Side-chain swaps in a nanobody against a Thermoplasmatales DUF5678 protein

The target is a DUF5678 domain-containing protein from Thermoplasmatales, or possibly one domain of it: MENVALPDDVINSFKKFKNNYEAANKMYSELKDHKGEYVAIDNGKVKGYTETYEDALEKYGNIEGVFIELITDENILWIL

The starting binder is a nanobody (VHH): EVQLVESGGGLVQAGGSLRLSCVASGIDVQNSFLAWYRQPPGNERDWVATIAGGKTYYADSVKGRFTVSRDNAKNTLYLQMNSLEPEDTATYYCWDVLNDIWGQGTLVTVSS

Modelled complex:
Amino acid sequence: MENVALPDDVINSFKKFKNNYEAANKMYSELKDHKGEYVAIDNGKVKGYTETYEDALEKYGNIEGVFIELITDENILWIL
Amino acid sequence: EVQLVESGGGLVQAGGSLRLSCVASGIDVQNSFLAWYRQPPGNERDWVATIAGGKTYYADSVKGRFTVSRDNAKNTLYLQMNSLEPEDTATYYCWDVLNDIWGQGTLVTVSS
């Protein structure tokens, strides 16, 4: 991989995103009861659930590094 | 496996517009940390724009002219480029930052 530069604020945003992505991988028992909803995860914790992606973006999209994902049986793979 | 395929590049006159697409497979665009980069001929790759969650970030050189967006139904990342200048001539790449996967690139040539 060639080294490519990102601005510092983008790097910081990515670190938060990655932490939230990894936290979601450990939340199967909490998330499984919300199939068909979108989850928003920040600071390693669920911030809320919404019915649509657009609602999740409206409510949680301005949180730096937030992880938003649709919960499905198939998408359980992204957690486990 | 993760794959990213860019398209929409071509020859355009200065002042023109072009929309690039990056079609993803193996990831969901809506839950990804994605960036556009460009490599002008004979130069290093330069960061152009980033989208993650509901936040977008732009290099100063493209602010107000370029807009990054997603179409989650098509699993596609877009870069709308307006008011193109010859200095925008480059191969444009999309990059999945988390998985470190690059597309093949699409060439944009802006003629004077």

Numbering runs sequentially along each chain, not by an antibody scheme. All structures and binding effects here are computed, and none is measured.

The site includes a largely nonpolar helical face (target Val10, Ser13, Phe14, Phe17), met by binder Phe33, Val97 and Leu98. Binder Tyr37, Trp47, Trp95 and Trp102 cover the target's N-terminal stretch. CDR1 lies by target Tyr53 and Glu69, and CDR2 by the target loop beginning at Gly61.

The first mutant puts histidine in place of Ala52 and arginine in place of Tyr57, both in CDR2. For this pair, predicted binding is higher than for the start. Ala52 has no lasting partner, whereas His52 hydrogen-bonds to target Ser13 and the Gly65 backbone. Arg57 trades the tyrosine's contacts with target Val10 and Ser13 for salt bridges to Asp9 and Glu64, and binder Lys55 also pairs with that glutamate. This becomes the current lead.

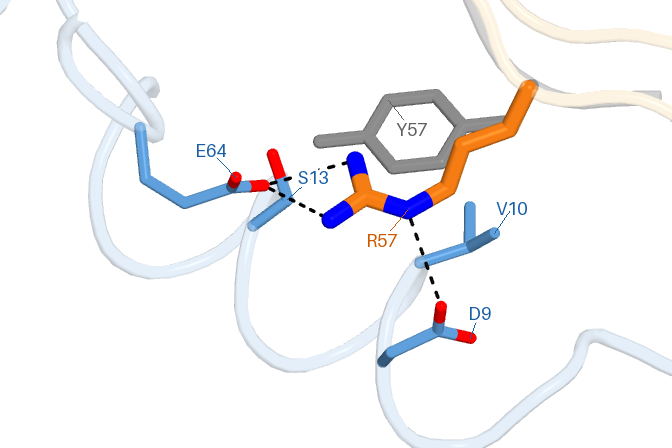
Arginine (orange) in place of Tyr57 (gray), with target Asp9, Val10, Ser13 and Glu64 (blue). These views use one predicted model apiece and draw its polar contacts as dashes; the text follows the consensus of the predictions, so the two can differ.

With tyrosine back in place of Arg57, the binder is predicted to bind far less avidly. The arginine's salt bridges vanish, and binder His52 loses its hydrogen bonds as the tyrosine takes up target Ser13. Arginine apparently matters in its own right, matching the acidic patch and perhaps leaving room for the histidine.

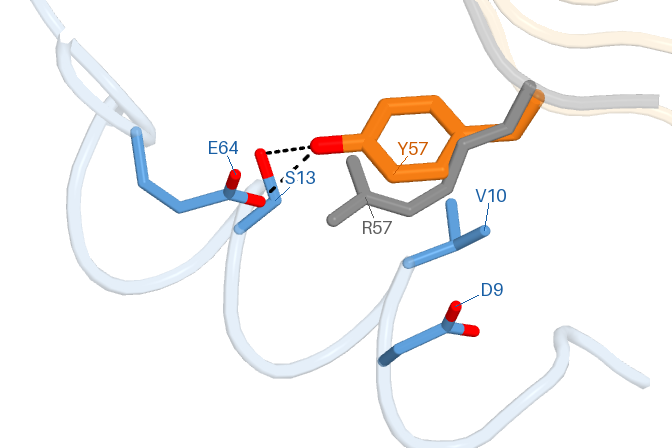
Tyrosine in place of Arg57, with target Asp9, Val10, Ser13 and Glu64.

Introduced into the current lead, leucine in place of Gln30 and lysine in place of Asn31 in CDR1, with lysine in place of Asp100 in CDR3, produce a large predicted loss in binding. The old CDR1 residues touch target Tyr53, Phe67 and Glu69, while the aspartate has no regular partner. No reliable complex emerges, so the new contacts are unknown.

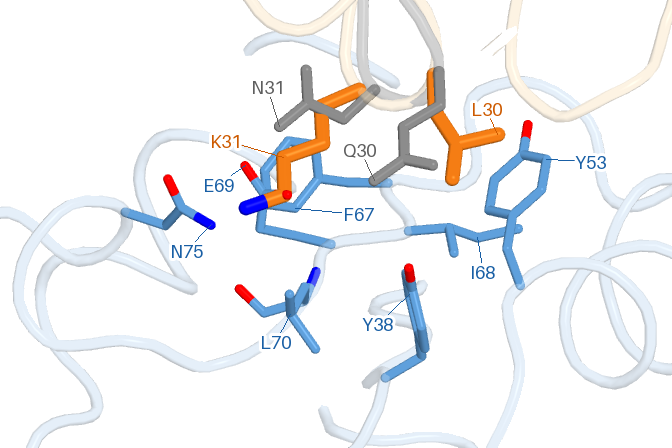
Leucine and lysine at binder positions 30 and 31, overlaid on the earlier pose, with target Tyr53, Phe67 and Glu69.

From what the model says, serine in place of Asn31 likely enhances binding. The small hydroxyl side chain still hydrogen-bonds to target Glu69 but gives up the asparagine's contact with Phe67. The contacts do not explain the gain. Ser31 joins the current lead.

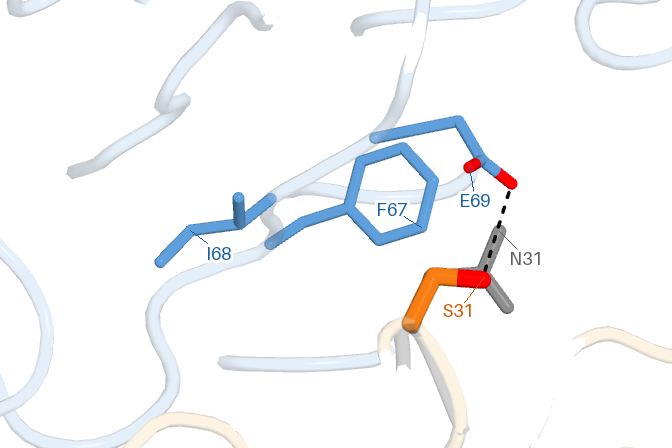
Serine in place of Asn31, with target Phe67, Ile68 and Glu69.

The modelled complex bearing alanine in place of Gly54 in CDR2 and tyrosine in place of Arg57 is likely looser than with the current lead. Ala54 keeps the backbone hydrogen bond to target Gly61 and adds packing there. Tyr57 hydrogen-bonds to target Ser13 and Glu64 but cannot form salt bridges, which is plausibly the cost again.

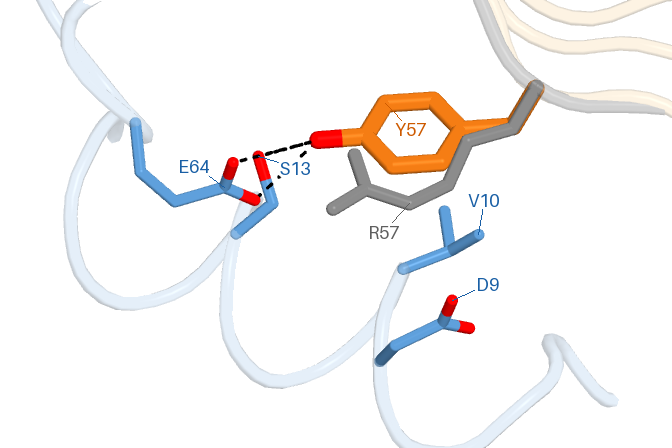
Tyrosine in place of Arg57, beside target Asp9, Val10, Ser13 and Glu64.

Predicted affinity for the mutant with alanine in place of Gly54 and isoleucine in place of Lys55 goes down sharply. Isoleucine cannot keep the lysine's salt bridge to target Glu64, but the binder's placement is too uncertain to establish a cause.

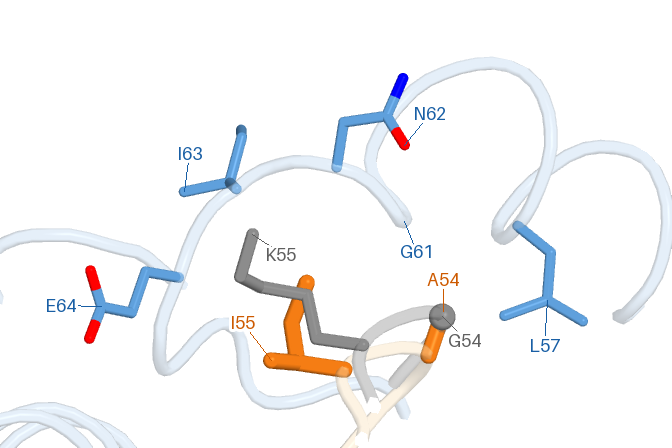
Alanine and isoleucine at binder positions 54 and 55, with target Gly61, Asn62 and Glu64.

For leucine in place of Phe33 in CDR1 and serine in place of Thr50 in CDR2, computed binding is much lower. The original ring spans target Val10, Ser13, Phe14 and Phe17, and the threonine also leans on Val10. Both swaps trim nonpolar surface facing the helix, which may be why no dependable complex forms.

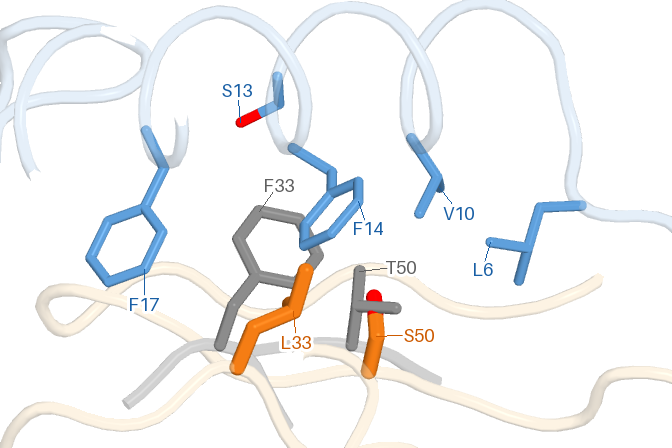
Leucine and serine at binder positions 33 and 50, with target Val10, Phe14 and Phe17.

With glycine alone in place of Phe33, the binder is expected to bind far less avidly. It finds no convincing position on the target. This isolates the phenylalanine and suggests that its broad ring anchors the binder on the helix.

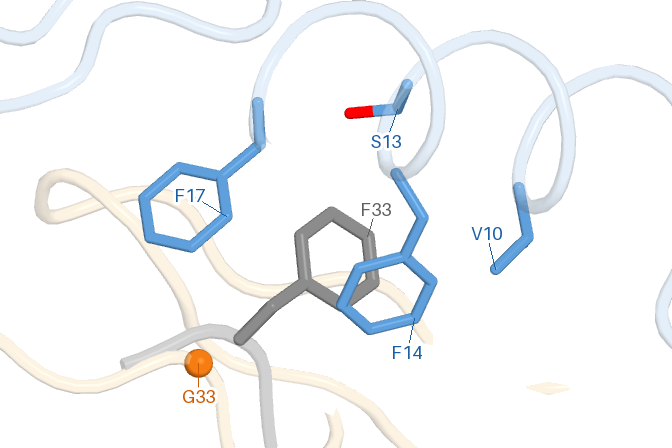
Glycine in place of Phe33, with target Val10, Ser13, Phe14 and Phe17.

Introduced into the current lead's CDR1, glutamate in place of Gln30, asparagine in place of Ser31 and glycine in place of Ser32 produce a large computed loss in binding. Glu30 retains the contacts with target Tyr53, and Gly32, like the serine, only grazes target Phe17. Asn31 rests on target Phe67 without bonding to Glu69. The new negative charge near that target glutamate may contribute.

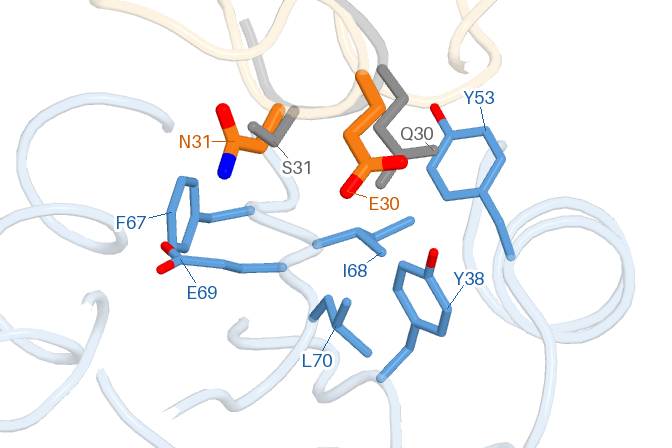
Glutamate and asparagine at binder positions 30 and 31, with target Tyr53, Phe67 and Glu69.

According to the model, leucine in place of Asp28 in CDR1, alanine in place of Gly54 and isoleucine in place of Lys55 likely enhance binding. Leu28 hardly reaches the target but removes a negative charge near target Glu69, which now hydrogen-bonds to binder Gln30. Ala54 rests against target Leu57 and Gly61, and Ile55 against target Asn62 and Glu64. The same CDR2 pair fares badly without Leu28, so relief of charge repulsion plausibly makes the difference. All three swaps enter the current lead.

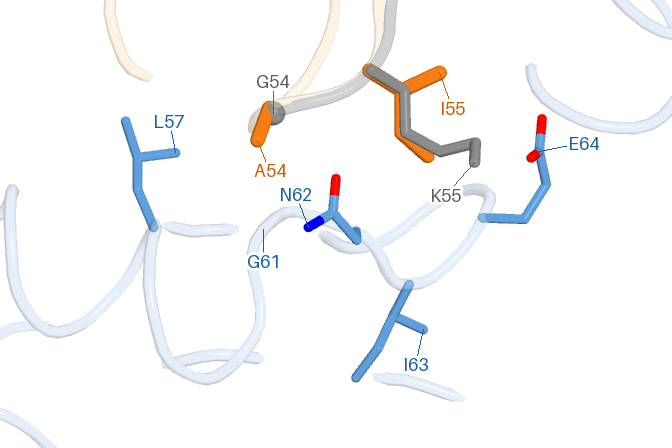
Alanine and isoleucine at binder positions 54 and 55, with target Leu57, Gly61, Asn62 and Glu64.

The predicted complex bearing isoleucine in place of Leu28, proline in place of Ser31 and histidine in place of Arg57 is much looser than with the current lead. The binder shifts: Pro31, which cannot donate a hydrogen bond, sits on the target helix instead of Glu69, and binder Gln30 loses its partners. His57 touches target Val10 without salt bridges, and Ile28 makes no lasting contact.

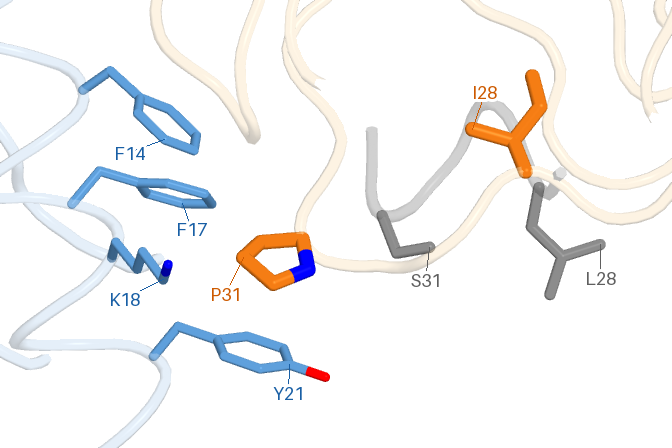
Isoleucine and proline at binder positions 28 and 31, with the old binder overlaid on the new pose beside target Phe14, Phe17, Lys18 and Tyr21.

Predicted affinity for the mutant with leucine in place of Phe33 and valine in place of Ile55 drops steeply. The swaps shrink side chains facing the target's helix and its Asn62 and Glu64, respectively. Lost packing is a reasonable guess, though there is no trustworthy structure to check.

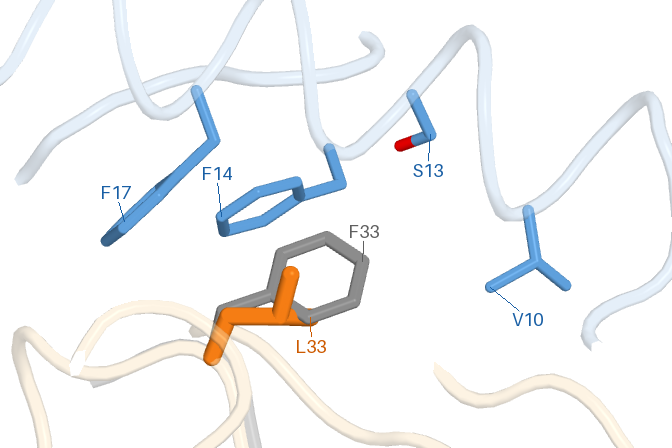
Leucine in place of Phe33, overlaid on the earlier pose, with target Val10, Ser13, Phe14 and Phe17.

For glutamine in place of Ser32, isoleucine in place of Arg57 and glycine in place of Leu98 in CDR3, modelled binding is far lower. No clear arrangement emerges. The mutant lacks both the charge that pairs with target Asp9 and Glu64 and the side chain covering target Phe14, Lys18 and Tyr21, and it adds bulk near Phe17. Any of these could matter.

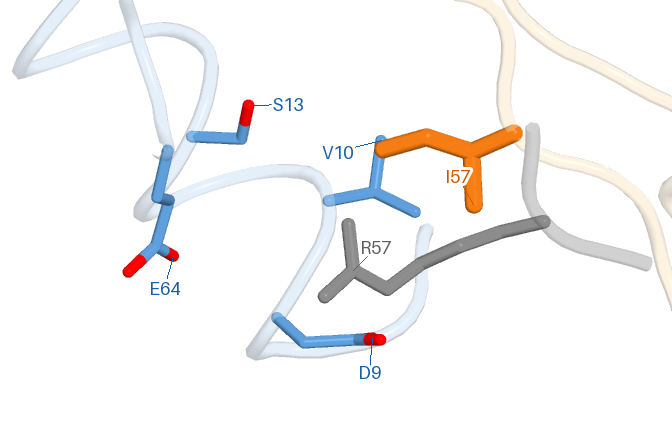
Isoleucine in place of Arg57, with target Asp9, Val10, Ser13 and Glu64.

With methionine in place of Ala54, the model suggests the binder may well bind less avidly. The longer chain reaches only the same target residues, Leu57 and Gly61, while binder Gln30 loses its hydrogen bond to target Glu69. Extra bulk seems to buy nothing here.

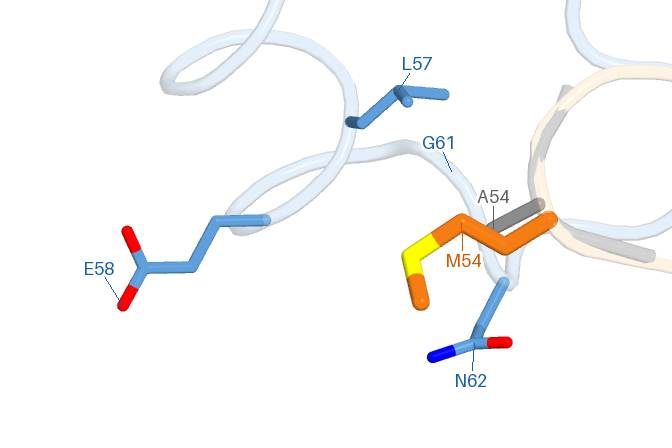
Methionine in place of Ala54, with target Leu57, Glu58, Gly61 and Asn62.

Introduced into the current lead, aspartate in place of His52, arginine in place of Gly53 and aspartate in place of Val97 in CDR3 produce a large predicted loss in binding. Asp52 preserves the histidine's hydrogen bonds, and Arg53 extends beyond the glycine's reach to target Val66 and Ile68. However, Asp97 sets a charge against target Phe14, probably a poorer match than valine, and binder Phe33 and Tyr37 lose some contacts.

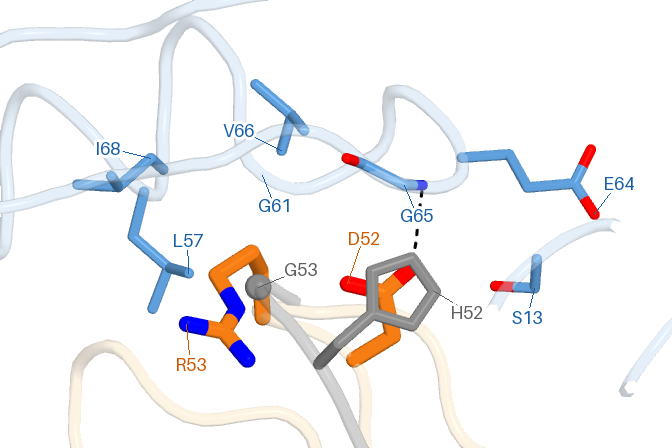
Aspartate and arginine at binder positions 52 and 53, with target Ser13, Gly65, Val66 and Ile68.

From what the model says, asparagine in place of Gln30, methionine in place of Phe33 and tyrosine in place of Gly53 likely diminish binding greatly. The new tyrosine packs widely, including on target Phe17 and Ile68, but Met33 holds only target Phe14. Binder positions 30 and 31 both stop bonding to target Glu69. The added packing apparently cannot offset these losses.

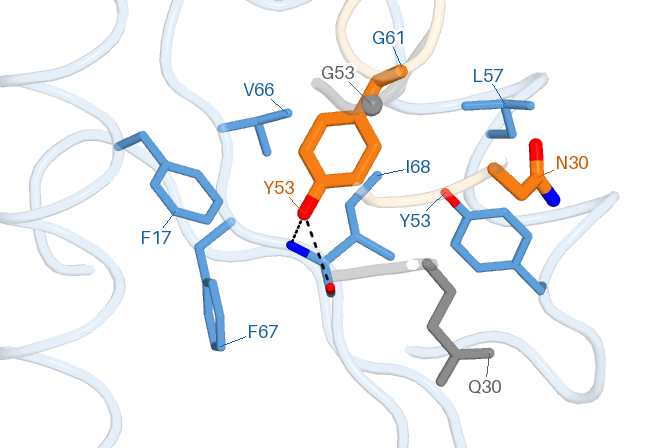
Asparagine and tyrosine at binder positions 30 and 53, with target Phe17, Tyr53, Val66 and Ile68.

The computed complex bearing isoleucine in place of Gln30 and alanine in place of Thr50 is likely looser than with the current lead. Ile30 still lies against target Tyr53, but the glutamine's hydrogen bonds to it and to Glu69 disappear, as does the bond from binder Arg70 to that tyrosine. The shorter Ala50 only brushes target Val10. Either swap could be responsible.

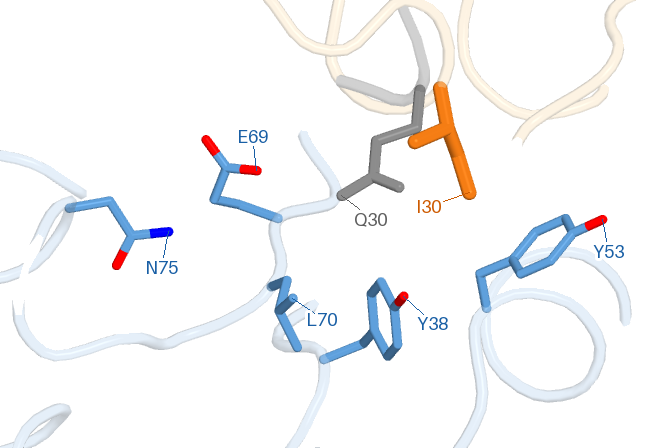
Isoleucine in place of Gln30, with target Tyr38, Tyr53 and Glu69.

Predicted affinity for the mutant with glutamine in place of Ser31, aspartate in place of Ser32 and aspartate in place of Arg57 goes far down. The binder cannot be placed reliably. In the old arrangement, Asp57 would face target Asp9 and Glu64, presumably turning attraction into repulsion, though the CDR1 swaps may also contribute.

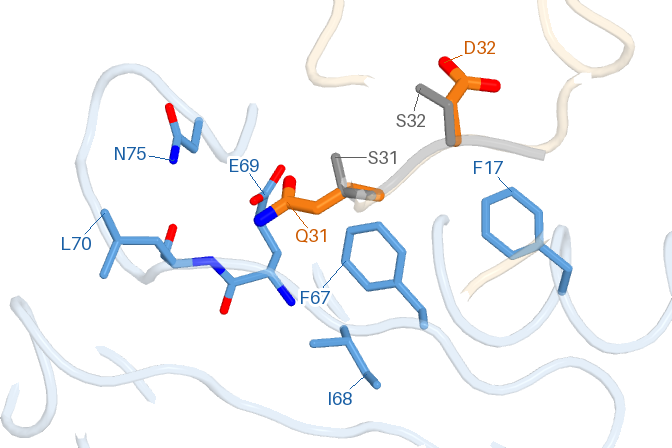
Glutamine and aspartate at binder positions 31 and 32, overlaid on the earlier pose, with target Phe17, Phe67 and Glu69.

For valine in place of Ser31, tyrosine in place of Phe33 and leucine in place of Ala54, expected binding is much lower. Val31 meets target Tyr53 and Ile68, and the CDR1 hydrogen bonds to Glu69 are lost. Tyr33 bonds to target Ser13, but both it and binder Thr50 leave target Val10. These losses probably outweigh the new contact between Leu54 and target Asn62.

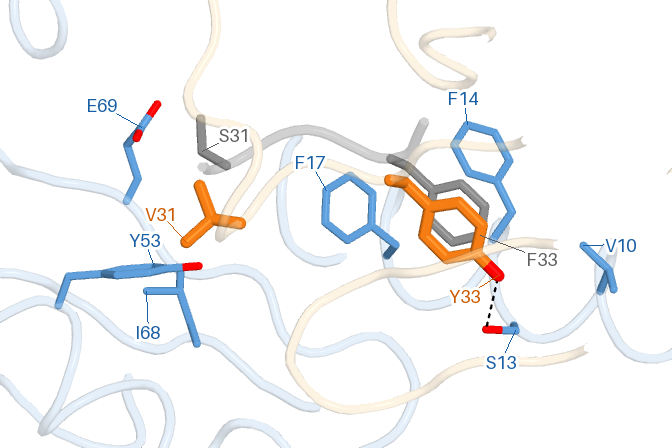
Valine and tyrosine at binder positions 31 and 33, with target Val10, Ser13, Tyr53 and Glu69.

The best design overall carries Leu28, Ser31, His52, Ala54, Ile55 and Arg57. It is predicted to bind far better than the start, with a confidently modelled interface.

Its sequence is: EVQLVESGGGLVQAGGSLRLSCVASGILVQSSFLAWYRQPPGNERDWVATIHGAITRYADSVKGRFTVSRDNAKNTLYLQMNSLEPEDTATYYCWDVLNDIWGQGTLVTVSS

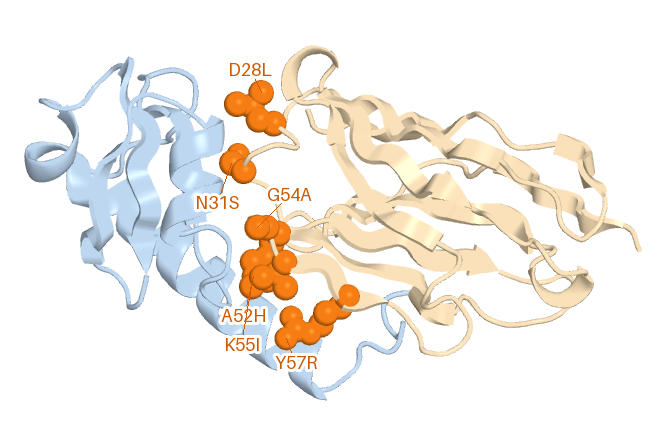
The whole final complex, with the target pale blue, the binder pale orange and side chains that differ from the start as orange spheres.

Against this target, the predictions favor a nonpolar center on the helix: phenylalanine at binder position 33, supported by Thr50, Val97 and Leu98. Every mutant replacing Phe33 fares far worse, though only glycine is tried alone. Binder Tyr37, Trp47, Trp95 and Trp102 cover the target's N-terminal stretch, but no swap tests them.

Around that center, they favor partners for the target's acidic groups: arginine at binder position 57 for target Asp9 and Glu64, and neutral hydrogen-bond donors, Gln30 and Ser31, for target Glu69. In CDR2, the preferred combination has a hydrogen-bonding His52, a small Ala54 and a nonpolar Ile55, the last two favored as a pair only once leucine replaces binder Asp28. The predictions argue against giving up Arg57 or enlarging Ala54. Less firmly, since the evidence comes from combined swaps, they also discourage acidic residues in CDR1, bulk at binder position 53, and charging or stripping the CDR3 side chains that cover target Phe14.